# Mutating a nanobody against a cytochrome oxidase c subunit VIb-domain protein

Our target is a cytochrome oxidase c subunit VIb-domain-containing protein from Sordariomycetes.

Target sequence: MGVLGYFTTSPDDKRKEEVRTGAVAPDRSERKRCWEARDSYFRCLDKHDVIDSVTGEGKTIADRECAAENKVFEQDCATAWVTYFKKFRVAEYQKKKTLERLQKEGANSMSADSAAKR

Starting nanobody, numbered sequentially along its chain: QVQLVETGGGLVQPGGSLRLSCTASGFTFSNSDMHWVRQAPGKGLEWLSGIRSDDGITFYADSVKGRFTISRDNAKNTLYLQMNSLQPDDTAVYFCAKMDFPSPDSDDDYWGQGTQVTVSS

Computed backbone of the complex, before any changes:
């Protein structure tokens, strides 16, 4: 896409809007740009200790501190997937918290060997 | 080639239920994260729900949480969406989608032709 970085009134601008709205599926290059924009937004959220950027206090902080990154994310990804990625982040964090709690509670007397059994 | 075929749509009254199915072929279904999205008349695509392949964790948009349930049957290469307490604003074309997140080697995201759900009294 960023041929890249070339965003005038070209066919690339039209294609980008079609991908954003879901009129067409993104190709591999467009997916890579979407992934990069997502990761940039998530790094910004990390800097501000925001996990949930969709609701509550986290949304307020994200909208204030990470607006530029979110704009690029929403431009480079299909709108439906932006919502999914933000929810995925919350679920991944909660999965990690749950695993950490279970390891502490069930594995306080267990060796590293049990942790390696994955 | 990847194929996703949605079935189970139809006309239901408000408060009703439907179960959508998505039959997959052309890829290893059990290794892929799967999703449901919809497009209401005159609106863009709305992501509704996802299910991860590696741990089976499910995700829901707030608009459908508690009413919709995603599930999969890897033996049948089939993804499901149980939709309860349907309301008129659930009227849309519903698509299943394959999106492996994060996958450096995925070719493209894929989705089916969609199945129409209409909720009207």

Every structure and binding effect that follows is computed rather than measured.

## Trial 1: D33S + A97K

We always mutate the best design so far, called the template, beginning with the starting nanobody. Its D33, in CDR1, grazes target Y84, and its A97, in CDR3, rests against target W81.

The predicted effect is negative. The variant cannot be placed reliably on the target, so we have no new contacts to inspect. Perhaps a long, charged lysine fits poorly where alanine meets an aromatic ring, but D33S could also contribute.

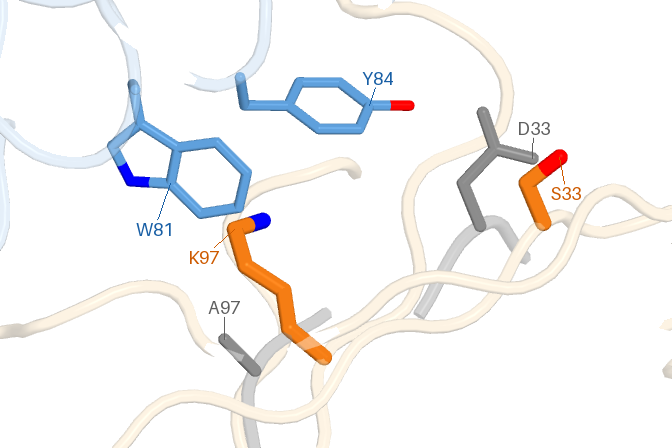
A97K and D33S near target W81 and Y84, with old side chains gray, new ones orange and target residues blue. Throughout, dashed lines are the polar contacts of just the one model drawn; the text goes by what most predictions agree on, which may be fewer bonds.

## Trial 2: R52Y

In CDR2, binder R52 lies against target F88 and forms a salt bridge with E92, although it sits near the target's similarly charged K95.

With tyrosine here, predicted affinity falls, and the binding pose becomes uncertain. Tyrosine cannot make the salt bridge, which probably matters more than any relief from repulsion.

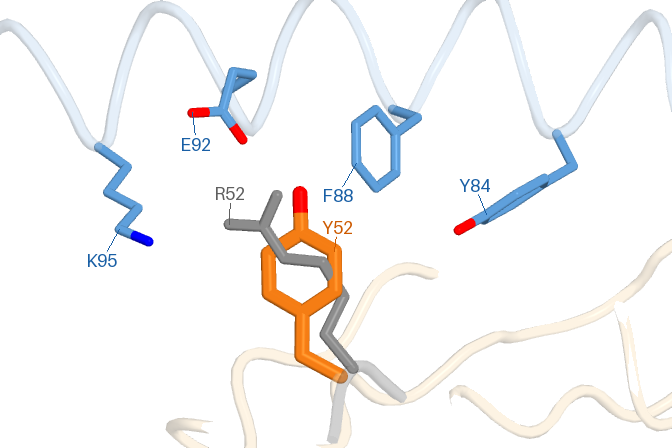
R52Y, laid onto the template's pose, with target Y84, F88, E92 and K95.

## Trial 3: I57T + D109V

Binder I57, in CDR2, only brushes target K95. Binder D109, in CDR3, lies against target R31 and forms a salt bridge with it.

Predicted affinity is essentially unchanged, and we keep the template. T57 has no persistent contact, V109 settles against target W81, and binder M99 picks up target Y84. The added packing may offset the lost salt bridge.

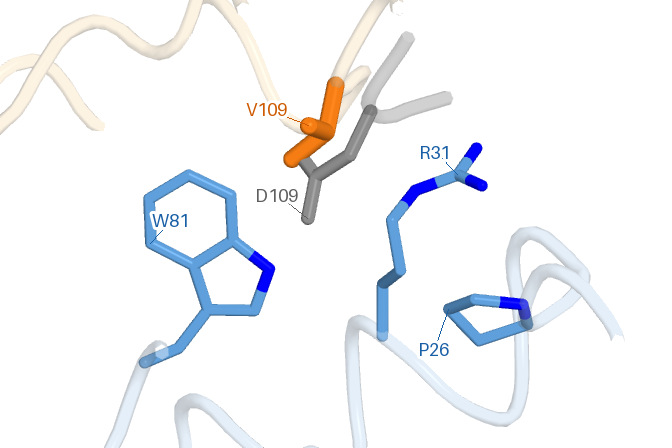
D109V with target P26, R31 and W81.

## Trial 4: D33V + D105W

Here two binder aspartates become hydrophobic. D33 lightly touches target Y84, while D105, in CDR3, makes a backbone hydrogen bond with target R28.

The pair scores below the template. No dependable pose emerges, so contacts cannot tell us which mutation is responsible.

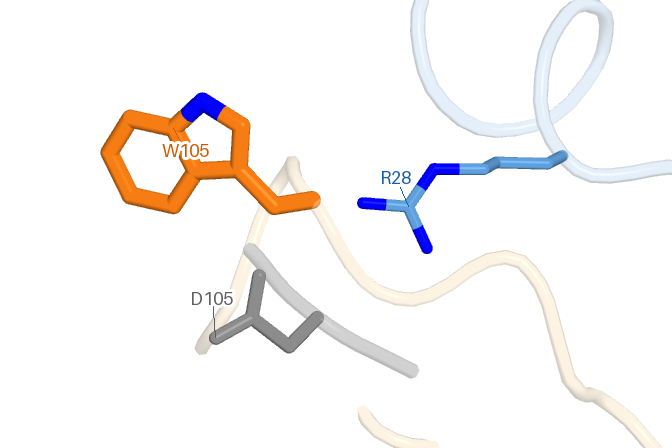
D105W, laid onto the template's pose, with target R28.

## Trial 5: R52Y + D109Y

Now tyrosines replace two salt-bridging binder residues: R52, which pairs with target E92, and D109, which pairs with target R31.

Predicted affinity is lower, and the nanobody's placement is unresolved. Losing both charge pairs is a plausible cause, though R52Y is already unfavorable alone.

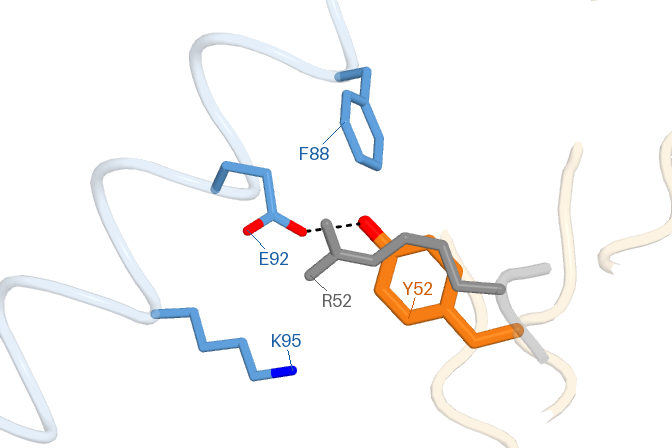
R52Y with target F88, E92 and K95.

## Trial 6: S106G + D109V

Both mutations are in CDR3, where S106 skims target R28 and R31, and D109 holds its salt bridge to R31.

The predicted effect is negative, with no trustworthy pose. Since D109V is tolerated alongside I57T, we might suspect that glycine loosens the loop, but this trial does not isolate it.

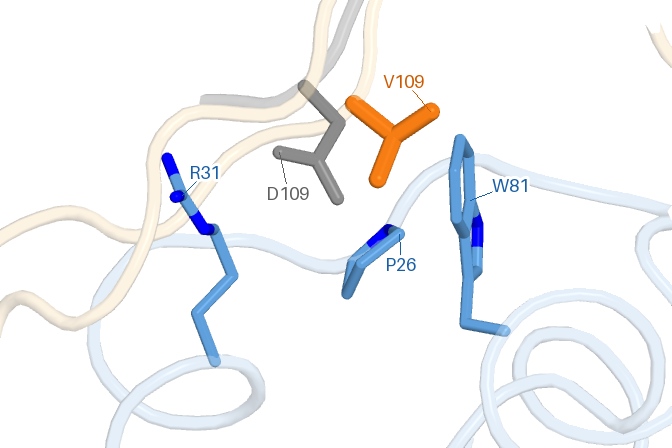
D109V, laid onto the template's pose, with target P26, R31 and W81.

## Trial 7: D107E

D107, in CDR3, makes only glancing contact with target R28 and R31. Glutamate keeps its charge and adds one carbon.

The variant scores about level with the template and is not carried forward. E107 finds no lasting partner, suggesting that the extra reach offers little. Elsewhere, binder L45 gains a backbone-to-backbone hydrogen bond with target G22, while binder W47 loses target T83.

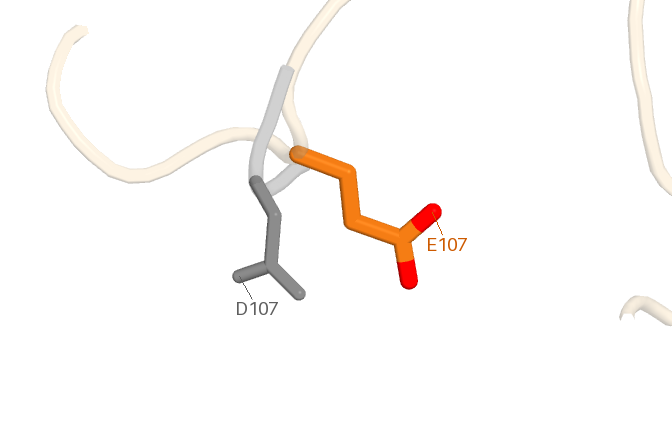
D107E, with the earlier binder laid onto the new pose and no target residue close enough to draw.

## Trial 8: R52L + D55W

Back in CDR2, R52 touches target F88 and pairs with E92, while D55 forms a salt bridge with target K95. Both become hydrophobic.

Predicted affinity falls, and the complex has no convincing arrangement. Neither replacement can pair with a charge, so the likely lesson is that this patch prefers charged partners.

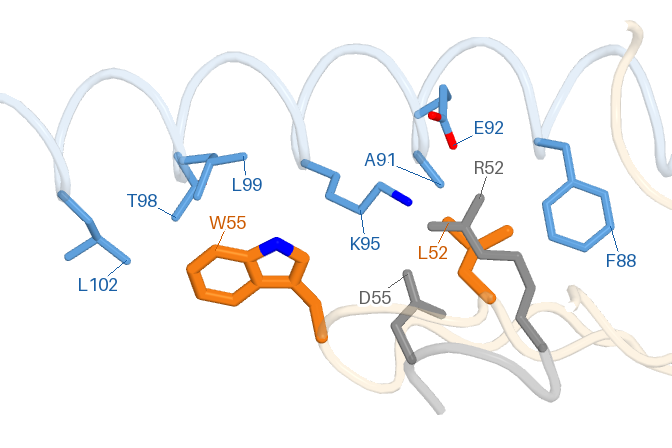
R52L and D55W with target residues including F88, E92 and K95.

## Trial 9: P102K + D105E

In CDR3, P102 just reaches target R38, and D105 has its backbone hydrogen bond with target R28.

Predicted affinity rises sharply, and this becomes our template. Yet the new residues do little directly: K102 grazes target W35 and F88, and E105 grazes K32. The gains are nearby. Binder F101 adds a backbone hydrogen bond with target R38 and contact with F42, and binder M99 meets target Y84. Removing proline may let the loop seat more comfortably, although the two mutations come together here.

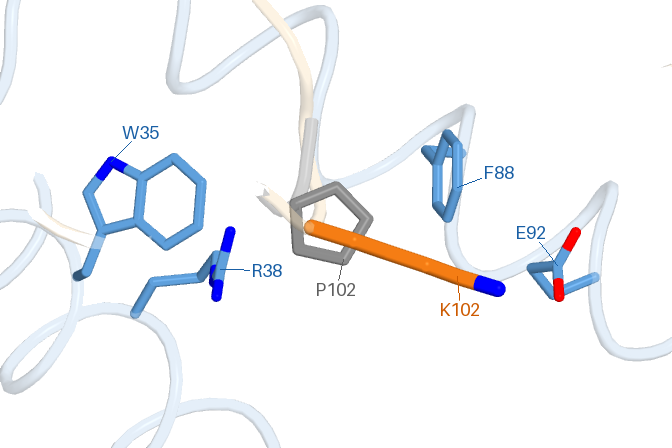
P102K with target W35, R38, F88 and E92.

## Trial 10: R52Y + D107P

In the new template, binder R52 still engages target F88 and E92, and binder D107 makes a backbone hydrogen bond with target R31.

This variant scores far below the template and has no reliable pose. Tyrosine again removes a salt bridge, and proline may add to the cost by constraining the CDR3 backbone.

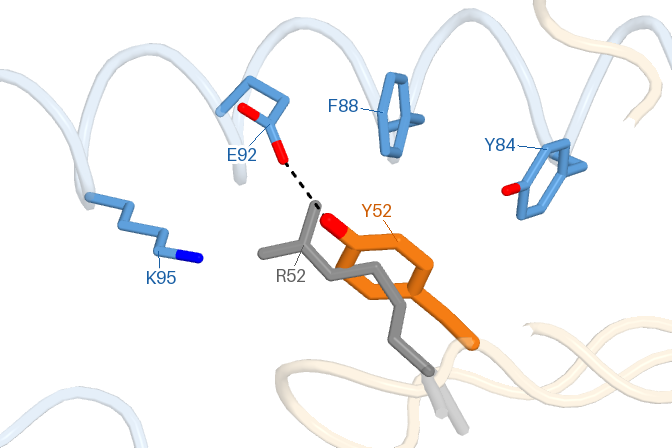
R52Y with target Y84, F88, E92 and K95.

## Trial 11: I57A + E105D

Next, two peripheral binder side chains get shorter. I57 brushes target K95, and E105, which reverts to aspartate, brushes target K32.

Predicted affinity is lower. Neither replacement holds a contact. Binder P104 gains target W35, but hydrogen bonds disappear between binder L45 and target T21, and between binder D109 and target W81. Even lightly engaged residues may therefore influence how the nanobody sits.

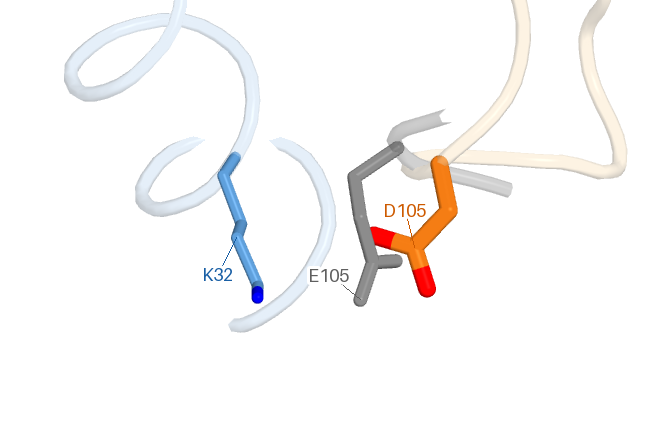
E105D near target K32, with the earlier binder laid onto the new pose.

## Trial 12: D109L

Binder D109 now has three roles: it touches target P26, forms a salt bridge with R31 and hydrogen-bonds to W81. Leucine is similarly branched but nonpolar.

The predicted effect is negative. L109 merely leans on target R31. With only one mutation, we can reasonably infer that the lost polar interactions matter in this template.

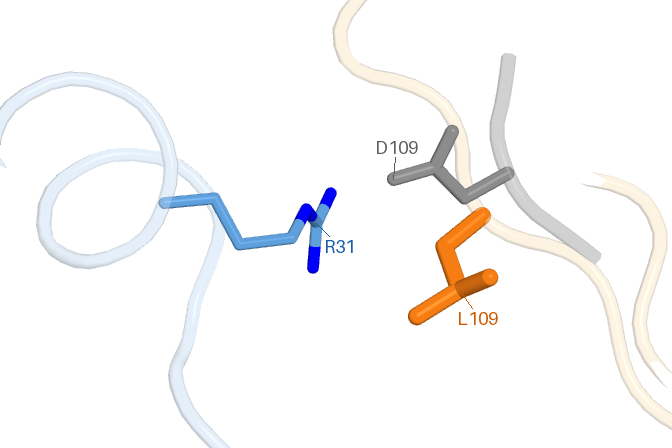
D109L near target R31, with the earlier binder laid onto the new pose.

## Trial 13: S106D + D109V

This pair moves a negative charge along CDR3. It arrives at S106, which skims target R28, and leaves D109, the partner of target P26, R31 and W81.

Predicted affinity falls. D106 makes no sustained contact, V109 only rests against target R31, and binder W111 loses target A25. An acid at 106 apparently cannot stand in for one at 109.

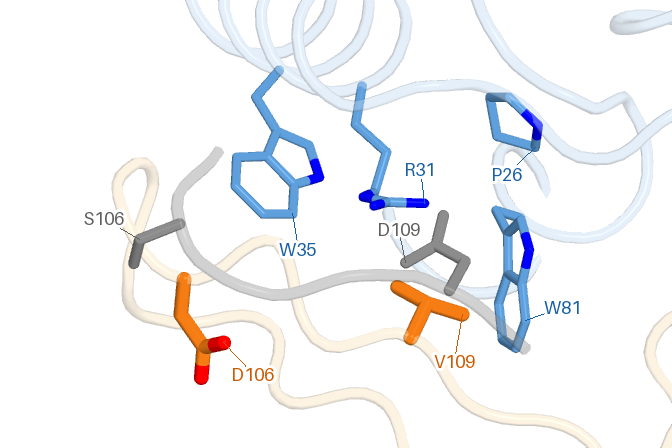
D109V and S106D with target P26, R31, W35 and W81.

## Trial 14: F59M + F101Y

F59, in CDR2, lies against target Y84, K87, F88 and A91. F101, in CDR3, contacts target R38, F42, F85 and F88, with a backbone hydrogen bond to R38.

The pair scores far above the template and replaces it. M59 keeps all those partners except K87. Y101 trades target F42 for Y84 and adds a backbone hydrogen bond with target W35. Binder I57 and P104 also settle against target K95 and W35, respectively. Tyrosine may suit this site by combining an aromatic ring with a polar tip, and flexible methionine may ease the fit, but we cannot separate their contributions.

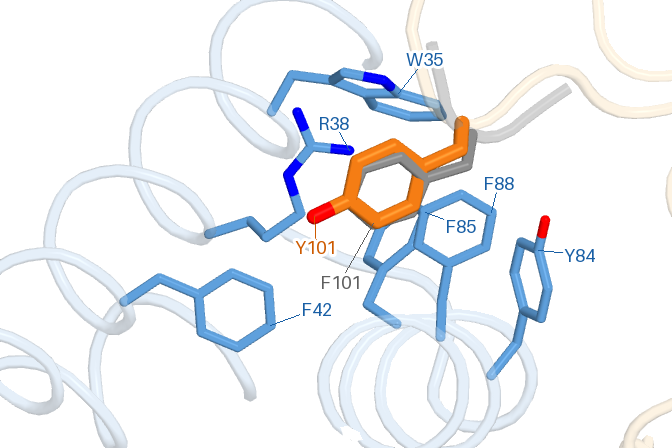
F101Y with target W35, R38, F42, Y84, F85 and F88.

## Trial 15: D108N

In this template, D108 of CDR3 forms a salt bridge with target R28. Asparagine keeps the shape and removes the charge.

The predicted effect is roughly neutral, so the template stays. N108 loses the bridge and only grazes target R31. That charge pair seems to contribute little, so a modelled salt bridge need not be an important one.

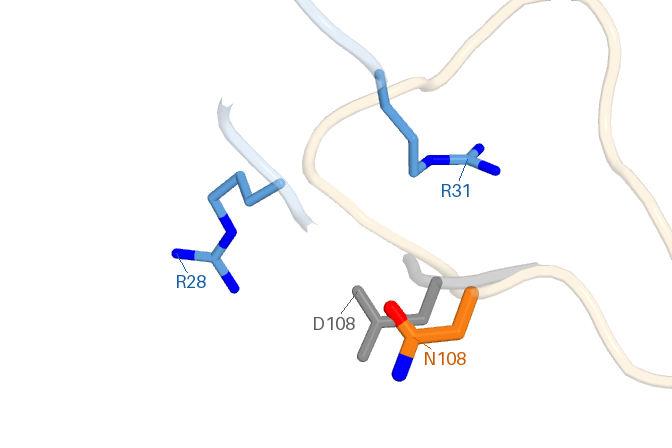
D108N with target R28 and R31.

## Trial 16: D55S + P104A

Binder D55 pairs with target K95 while sitting near the target's negative E92. In CDR3, P104 rests on target W35 and makes a backbone hydrogen bond with R31.

Predicted affinity is lower than the template's. S55 has no stable contact, and A104 keeps W35 but loses the hydrogen bond. The missing salt bridge, a more flexible loop, or both could be responsible.

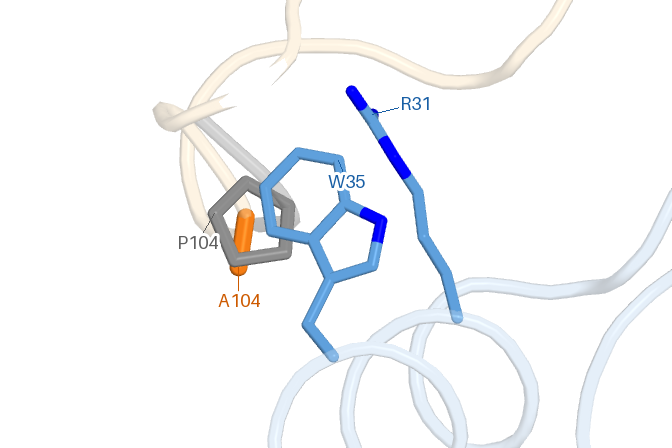
P104A with target R31 and W35.

## Trial 17: H35W + D108E

Two binder side chains grow here. H35, in CDR1, nestles against target W81 and Y84, and D108 pairs with target R28.

The variant scores below the template. The new tryptophan adds target A80, and binder Y101 reaches target W81, but E108 holds no partner. Binder W47 also loses target W81, and binder M99 loses target W35 and Y84. The larger ring may be displacing its neighbors, though D108E could share the cost.

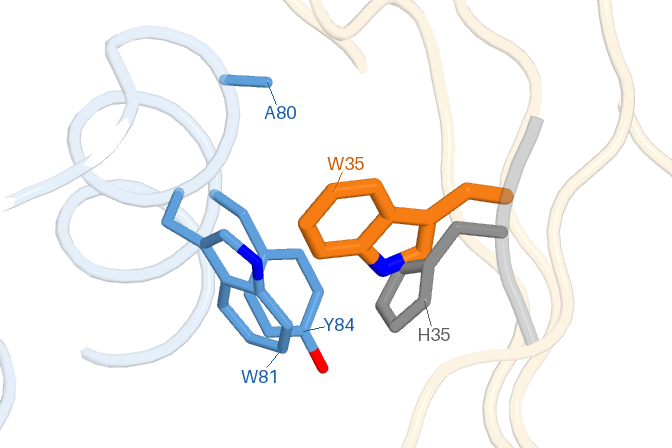
H35W with target A80, W81 and Y84.

## Trial 18: D109E

Binder D109 has a salt bridge with target R31 and a hydrogen bond to W81. Glutamate carries the same charge on a longer arm.

Predicted affinity rises, and we keep the mutation. E109 preserves both interactions and also lies against target W81, while binder W111 shifts from target A25 to W81. The extra carbon probably adds packing without giving up the polar contacts that leucine loses.

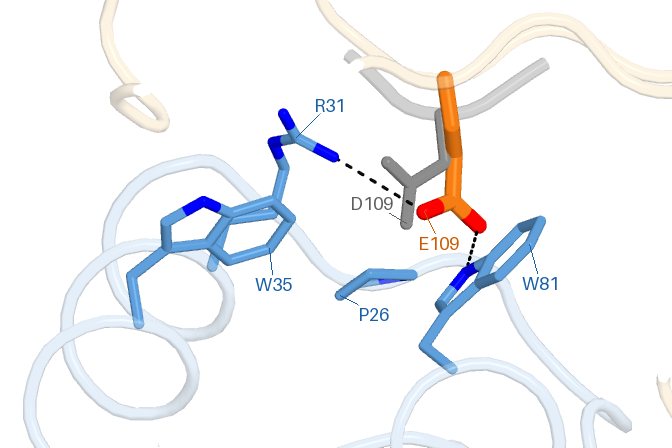
D109E with target P26, R31, W35 and W81.

## F59M + F101Y + P102K + D105E + D109E

Our best design carries these five mutations. Its predicted affinity is far higher than the starting nanobody's, and its interface is modelled with confidence.

Final sequence: QVQLVETGGGLVQPGGSLRLSCTASGFTFSNSDMHWVRQAPGKGLEWLSGIRSDDGITMYADSVKGRFTISRDNAKNTLYLQMNSLQPDDTAVYFCAKMDYKSPESDDEYWGQGTQVTVSS

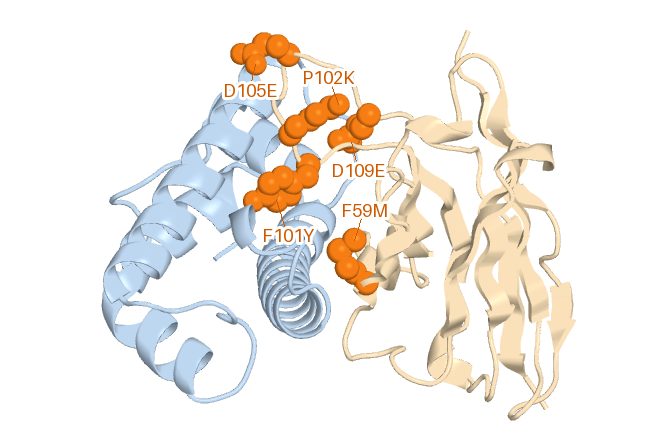
The whole final complex, with the target pale blue, the binder pale orange and side chains that differ from the start as orange spheres.

So what does this target want? The predictions favor close packing over its aromatic W81, Y84, F85 and F88, supplied by binder H35, M59, M99 and Y101 and framework W47 and W111. In CDR3, they favor K102 with E105, possibly for loop shape, and the best design retains P104 against target W35. Remember that M59 and Y101 are also supported as a pair.

Around that core, the predictions favor complementary charges: arginine at binder 52 for target E92, probably aspartate at 55 for target K95, and glutamate at 109 for target R31 and W81. Framework D62 pairs with target K87 and framework L45 meets target T21 and G22, though neither is tested. The charge at binder 108 appears dispensable.

The predictions argue against tyrosine at binder 52, against stripping the charges from 52 and 55, and against a nonpolar residue at 109 once the acid there engages both partners. More tentatively, since the evidence comes from paired mutations, they disfavor extra bulk at binder 35 and 97, glycine at 106 and proline at 107.